Researcher: The target is the Escherichia coli UPF0145 protein YbjQ: MQFSTTPTLEGQTIVEYCGVVTGEAILGANIFRDFFAGIRDIVGGRSGAYEKELRKAREIAFEELGSQARALGADAVVGIDIDYETVGQNGSMLMVSVSGTAVKTRR

The starting nanobody, numbered sequentially along its chain, is: QLQLVESGGGLVQAGGSLRLSCTASGSTFTMGWFRQGPGKEREFVAYIIVLEGDTYYADSVKGRFTISRDNAKNTLYLQMNSLKSEDTAVYYCAAQGWRIRDLFVWGKGTRVTVSS

Structure prediction before any mutation:
Amino acid sequence: MQFSTTPTLEGQTIVEYCGVVTGEAILGANIFRDFFAGIRDIVGGRSGAYEKELRKAREIAFEELGSQARALGADAVVGIDIDYETVGQNGSMLMVSVSGTAVKTRR
Amino acid sequence: QLQLVESGGGLVQAGGSLRLSCTASGSTFTMGWFRQGPGKEREFVAYIIVLEGDTYYADSVKGRFTISRDNAKNTLYLQMNSLKSEDTAVYYCAAQGWRIRDLFVWGKGTRVTVSS
């Protein structure tokens, strides 16, 4: 499955628009923090400590996006947009959302 | 739909050891153990942050219990040494996944009985 933020792919012609596809992942507040003082809070500005988790969250979101596109019989997803939103009580969670248009292409 | 399956519970004499296992059906942000003794509320035991490897323990089990994880098998372990009658409980695996529907997931629990 080919992913691109651009609306088209160099050297390929879009022959079918299969539909809109999405993927999400939550980088949540550590649910164990209420039980143990000093637990790291990934949301809330602890630098460097959440880089791996952010990367994993993006991977999960794109895996979901790709799964939806494959279910529609697509060759690629174009026009991809990536959004980061704070959600939950007091902005304790970070949601990573990806969206795009699943397409069939011909070279 | 993250799912957790515990195993390894049983009857053990005080001073003995037991290892619990918990297998997750998918990737997790955190995994840990809680327990519920007879007539008591569920209490925290230990947990791990999967990608960082950081571990945390309740004061009542520090030095006796060790939490660890086999990343290849998505399996969490709790090695329980120097067991006491107070450790008798149903032990629950808990995890936080990466999706809204998996924010807090519990296993069905495994019973540990420590006899004197």

Modeller: Every structure and binding outcome here is computed, not measured.

Researcher: The first round changes the binder with Phe29Leu/Trp98Leu. What happens?

Modeller: Phe29 rests against target Leu27, Ile42 and Glu53. Trp98 shares a backbone hydrogen bond with target Ile26 and covers helix residues Glu53, Lys56, Ala57 and Ile60. The pair is predicted to be damaging, with no reliable binding position. Leucine may be a poor substitute for one or both flat rings.

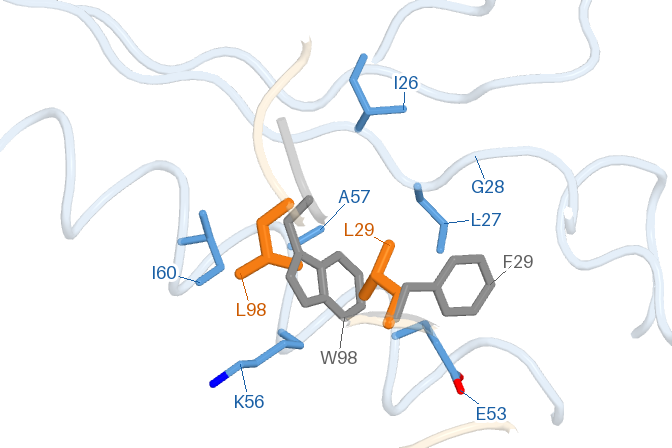
Phe29Leu/Trp98Leu is overlaid on the earlier pose near target Leu27, Glu53 and Ile60, with old side chains gray, new ones orange and target residues blue. These views use one predicted model apiece and draw its polar contacts as dashes; the text counts only contacts that most of the models share.

Researcher: And Gln96Val/Trp98Leu?

Modeller: Besides replacing that tryptophan, this removes Gln96, which touches target Ile31 and hydrogen-bonds to the Ala29 backbone. It is predicted to be severely damaging. The complex is uncertain, but valine's side chain cannot make that bond, which may add to the cost.

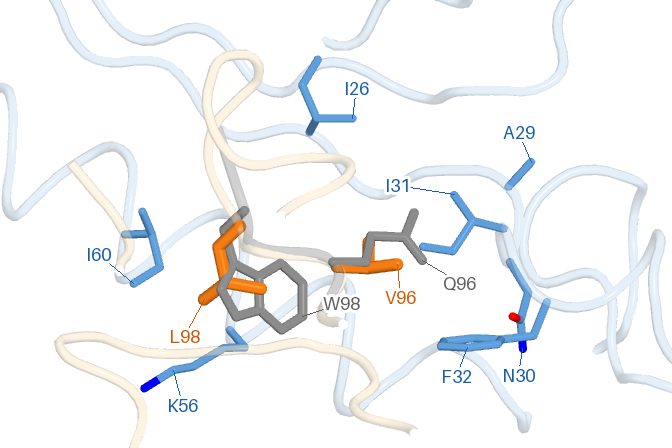
Gln96Val/Trp98Leu is overlaid on the earlier pose near target Ile26, Ala29 and Ile31.

Researcher: What about Phe29Leu/Ile49Thr?

Modeller: Phe29 has its contacts around target Leu27, while Ile49 only grazes target Asn30 and Glu53. This is predicted to be damaging. No clear arrangement emerges, though lost hydrophobic surface is a plausible cause.

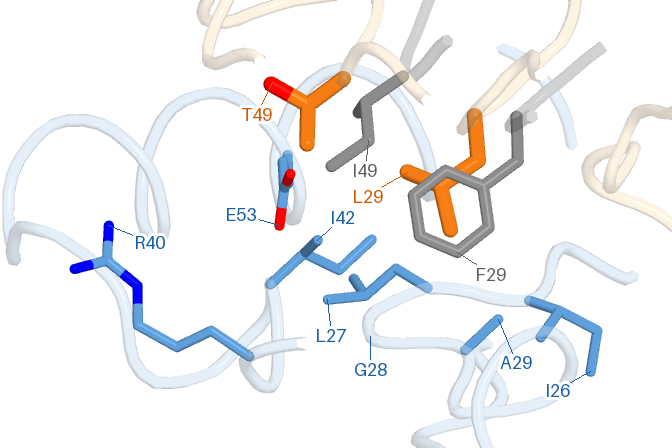
Phe29Leu/Ile49Thr appears with target Leu27, Ile42 and Glu53.

Researcher: How does Gln96Met fare alone?

Modeller: Replacing the glutamine bonded to target Ala29 is predicted to be damaging, leaving placement uncertain. Methionine has similar reach but no amide, suggesting that the polar tip matters.

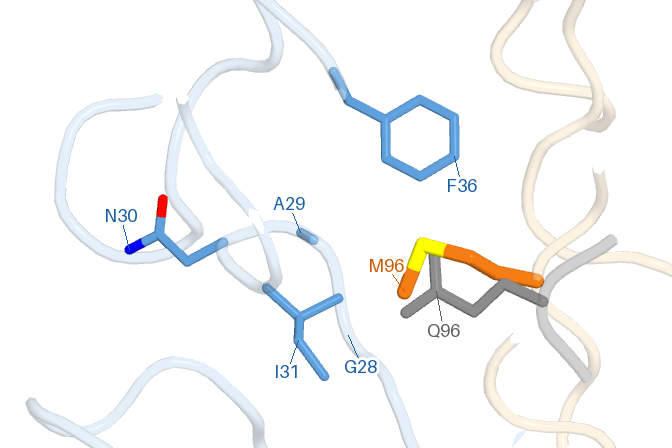
Gln96Met is shown beside target Ala29, Asn30 and Ile31.

Researcher: And Thr30Phe/Gly97Ile?

Modeller: Thr30 meets target Phe32, and Gly97 brushes target Ile26. The combination is predicted to be severely damaging. Without a dependable structure, I can only suspect crowding or the loss of glycine's backbone freedom.

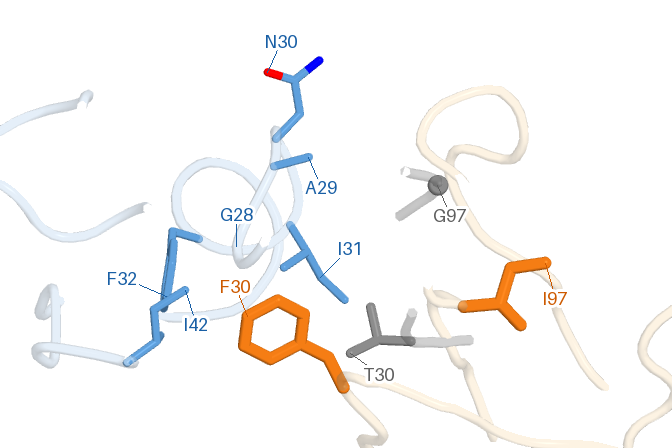
Thr30Phe/Gly97Ile appears with target Asn30, Ile31 and Phe32.

Researcher: What does Ser27Phe/Gly32Tyr do?

Modeller: Ser27 lightly touches target Lys56 and Ile60, as Gly32 does target Phe32. These changes are predicted to be damaging, and the binder finds no convincing position. There may be too little room for one or both rings.

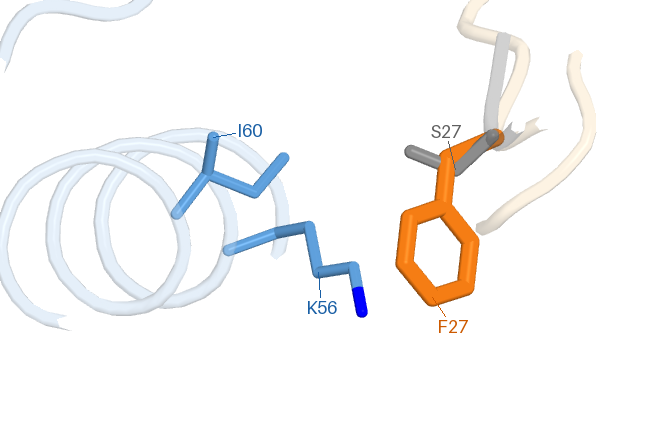
Ser27Phe is shown beside target Lys56 and Ile60.

Researcher: What about Trp98Met alone?

Modeller: Giving up the ring that lies against the target helix is predicted to be damaging. The new contacts are unclear, but a flexible chain may fit there less well than a rigid, flat group.

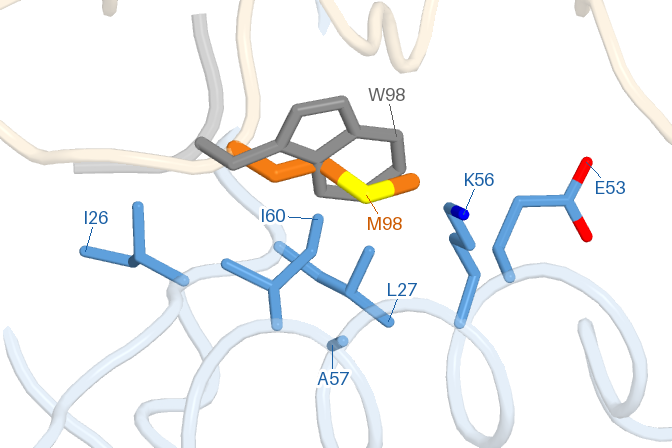
Trp98Met appears with target Ile26, Ala57 and Ile60.

Researcher: And Thr30Ile/Leu103Met?

Modeller: Thr30 contacts target Phe32, and Leu103 target Met93. This round is predicted to be advantageous and becomes the incumbent. Both contacts survive, while Ile30 adds target Asn30 and Met103 adds target Ile26. A greasier residue beside the phenyl ring and a longer reach toward the strand could each help.

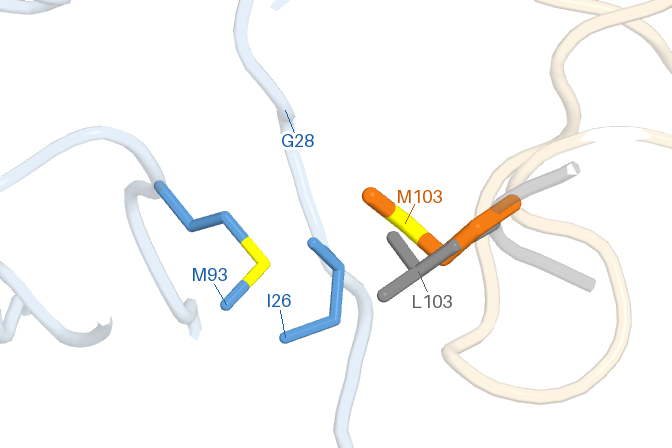
Leu103Met is shown with target Ile26, Gly28 and Met93.

Researcher: On that background, what about Leu51Trp/Ala94Trp?

Modeller: Leu51 lies against target Lys52, Glu53 and Lys56, and Ala94 against target Phe32. The pair is predicted to be severely damaging, with no trustworthy complex. Either tryptophan could be too bulky.

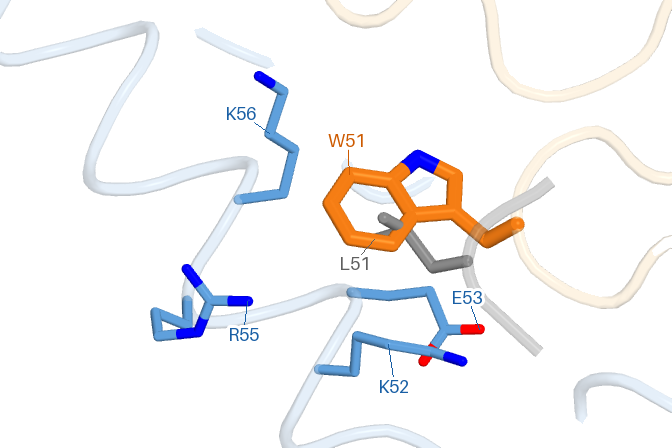
Leu51Trp appears beside target Lys52, Glu53 and Lys56.

Researcher: How about Met103Ile/Phe104Gly?

Modeller: Met103 touches target Ile26 and Met93, and Phe104 target Ile31 and Phe32. The result is predicted to be advantageous, so both changes carry forward. Ile103 keeps both partners, while Gly104 only skims target Ile31. Elsewhere, binder Phe29 and Ile30 gain target Phe36 as binder Phe44 loses it, and binder Ile30 and Tyr47 let go of target Asn30. Removing the ring may let the target loop settle differently, though neither change is isolated.

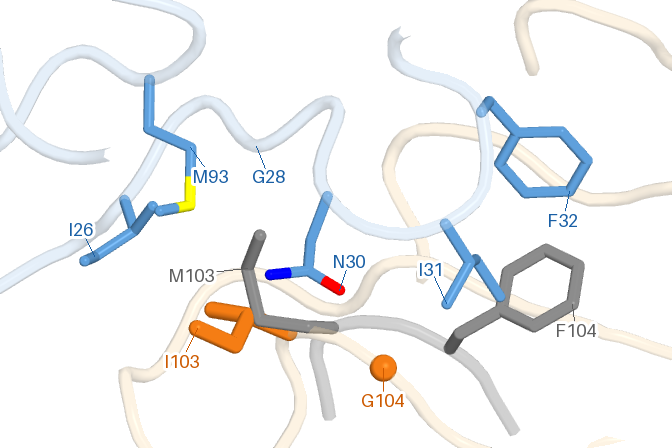
Met103Ile/Phe104Gly is shown with target Ile26, Ile31, Phe32 and Met93.

Researcher: And Tyr47Arg/Ala94Lys?

Modeller: Tyr47 now meets target Phe32, Phe35 and Phe36 and hydrogen-bonds to the Phe35 backbone. Ala94 also touches target Phe32. The changes are predicted to be severely damaging. Placement is unresolved, but positive charges are probably costly to bury in this oily patch.

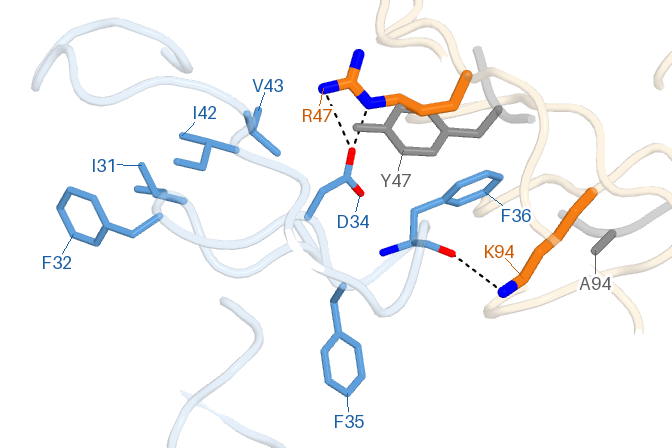
Tyr47Arg/Ala94Lys appears with target Phe32, Phe35 and Phe36.

Researcher: What happens with Leu51Arg/Gly104Tyr?

Modeller: Leu51 still leans on the target helix, and Gly104 grazes target Ile31. This variant is predicted to be severely damaging and lacks a credible binding position. Target Lys52 and Lys56 might repel the arginine, or the tyrosine might obstruct the loop.

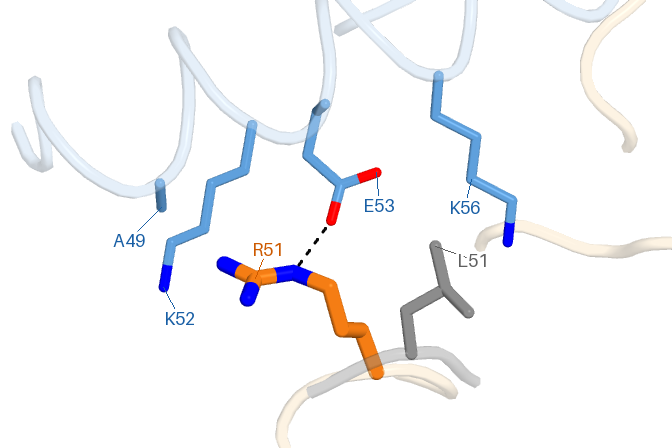
Leu51Arg is shown near target Lys52, Glu53 and Lys56.

Researcher: And Ala94Leu/Gln96Tyr?

Modeller: Ala94 adjoins target Phe32, and Gln96 runs along the target loop from Gly28 to Phe32. Replacing both is predicted to be severely damaging. The geometry is uncertain, but larger side chains may overfill this space.

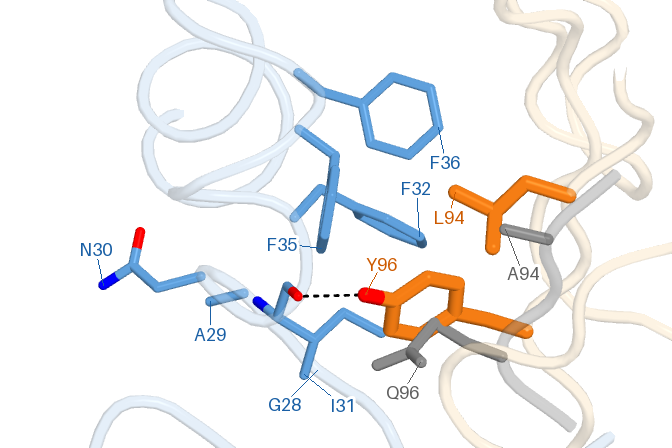
Ala94Leu/Gln96Tyr appears with target Gly28 through Phe32.

Researcher: What about Ile30Val/Ile49Thr?

Modeller: Both isoleucines touch target Phe36, and Ile30 also meets target Phe32. The round is predicted to be damaging. Thr49 still reaches target Phe36 but Val30 does not, and binder Gln96 loses target Asn30 and Phe32. The smaller residues probably loosen the fit around the loop.

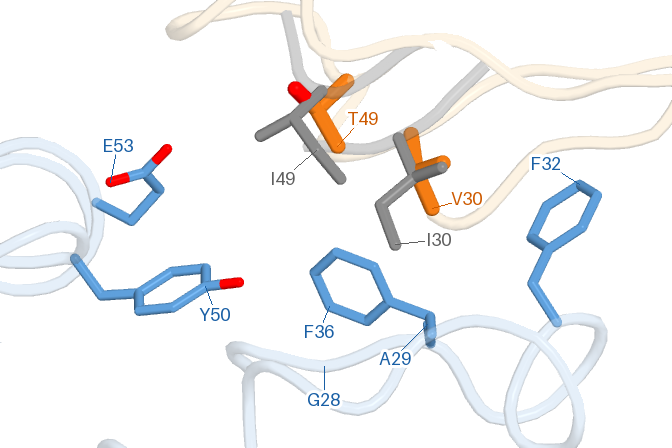
Ile30Val/Ile49Thr is shown with target Phe32, Phe36 and Tyr50.

Researcher: How does Ala94Tyr/Gly104Tyr fare?

Modeller: Ala94 sits against target Phe32, with Gly104 just reaching target Ile31. The pair is predicted to be severely damaging. Yet Tyr94 contacts both those target residues, and Tyr104 touches target Ile31 and hydrogen-bonds to Asn30. Binder Phe29 and Ile49 lose target Phe36, so the rings may displace the loop, but the contacts do not explain so large a penalty.

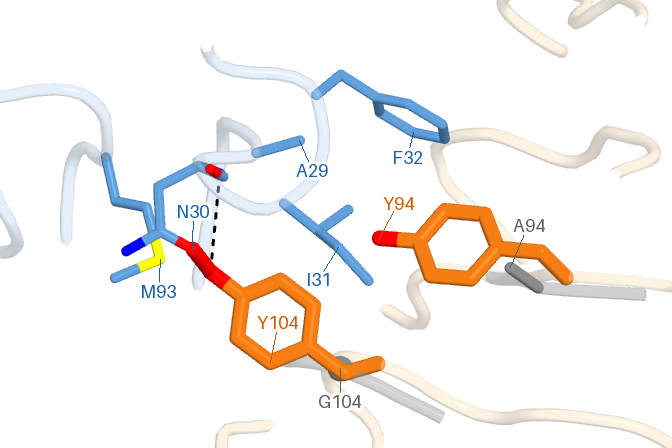
Ala94Tyr/Gly104Tyr appears beside target Asn30, Ile31 and Phe32.

Researcher: And Ile30Val/Arg99Asn?

Modeller: Ile30 spans target Phe32 and Phe36, while Arg99 forms a salt bridge with target Glu64. This is predicted to be damaging. Val30 again misses target Phe36, and the shorter, neutral Asn99 finds no lasting partner. Either loss could be responsible.

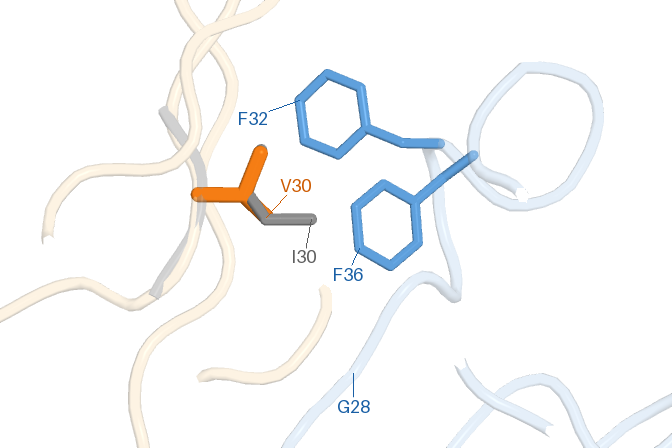
Ile30Val is shown with target Gly28, Phe32 and Phe36.

Researcher: What does Trp98His do?

Modeller: Trp98 has its backbone bond to target Ile26 and touches target Leu27, Glu53, Lys56, Ala57 and Ile60. The change is predicted to be advantageous, giving a new incumbent. His98 keeps the bond and the contacts with target Ala57 and Ile60. Binder Phe29, Phe34 and Ile49 gain target Ile39, Ile31 and Glu53 respectively, although binder Ile103 loses target Met93. The negative charges of binder Glu52 and target Glu53 also move apart. A smaller ring may preserve a flat fit that methionine cannot, while letting the interface adjust.

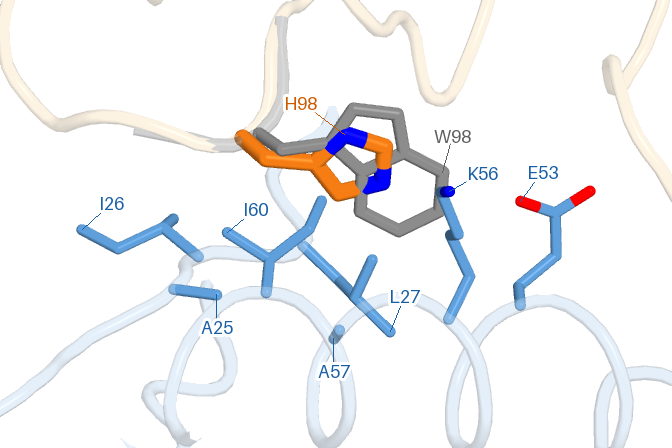
Trp98His appears with target Ile26, Ala57 and Ile60.

Researcher: And Gly97Val?

Modeller: Gly97 makes only glancing contact with target Ile26. Valine there is predicted to be severely damaging, with no reliable complex. As with Thr30Phe/Gly97Ile, the binder loop may need glycine's small size or unusual backbone angles.

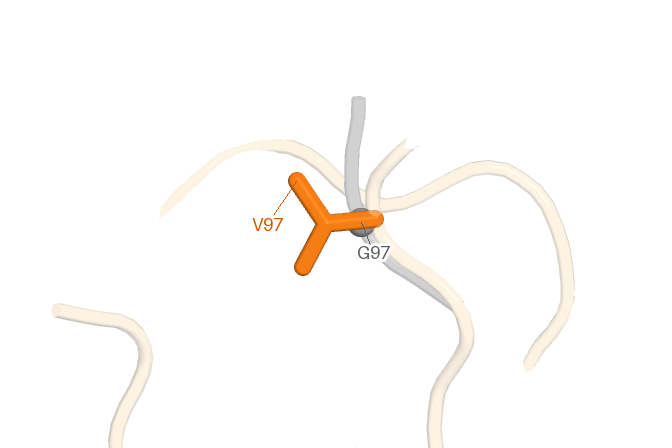
Gly97Val is overlaid on the earlier design's pose.

Researcher: Which design ranks best overall?

Modeller: The incumbent carrying Thr30Ile/Trp98His/Leu103Ile/Phe104Gly is predicted to be far better than the start, with moderate confidence in its interface. Its sequence is: QLQLVESGGGLVQAGGSLRLSCTASGSTFIMGWFRQGPGKEREFVAYIIVLEGDTYYADSVKGRFTISRDNAKNTLYLQMNSLKSEDTAVYYCAAQGHRIRDIGVWGKGTRVTVSS

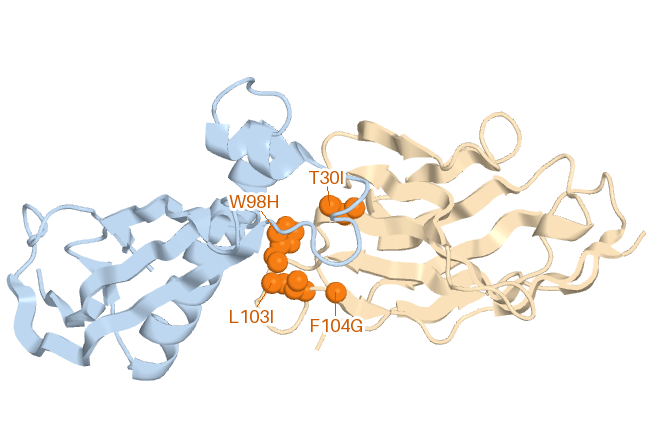
The whole final complex shows the target in pale blue and the binder in pale orange, with side chains that differ from the start as orange spheres.

Researcher: What does this target want from a binder?

Modeller: The predictions favor a hydrophobic, aromatic cradle for target Phe32, Phe35 and Phe36, built from binder Phe29, Ile30, Phe34, Phe44, Tyr47, Ile49 and Tyr56. They favor glutamine at binder position 96 to hydrogen-bond with the target loop, and a compact ring at 98, whose backbone pairs with target Ile26. Binder Ile100 and Ile103 cover that same residue. Along the target helix, binder Leu51 supplies nonpolar contact, Glu52 bonds to the backbone, and Arg99 complements target Glu64.

They also favor keeping binder Ala94, Gly97 and Gly104 small, though only position 97 is tested alone. They disfavor charges among the target's phenylalanines, aliphatic chains at binder position 98, and trimming Ile30, although that always comes with another change. Extra bulk that makes new local contacts can still worsen the predicted fit as a whole.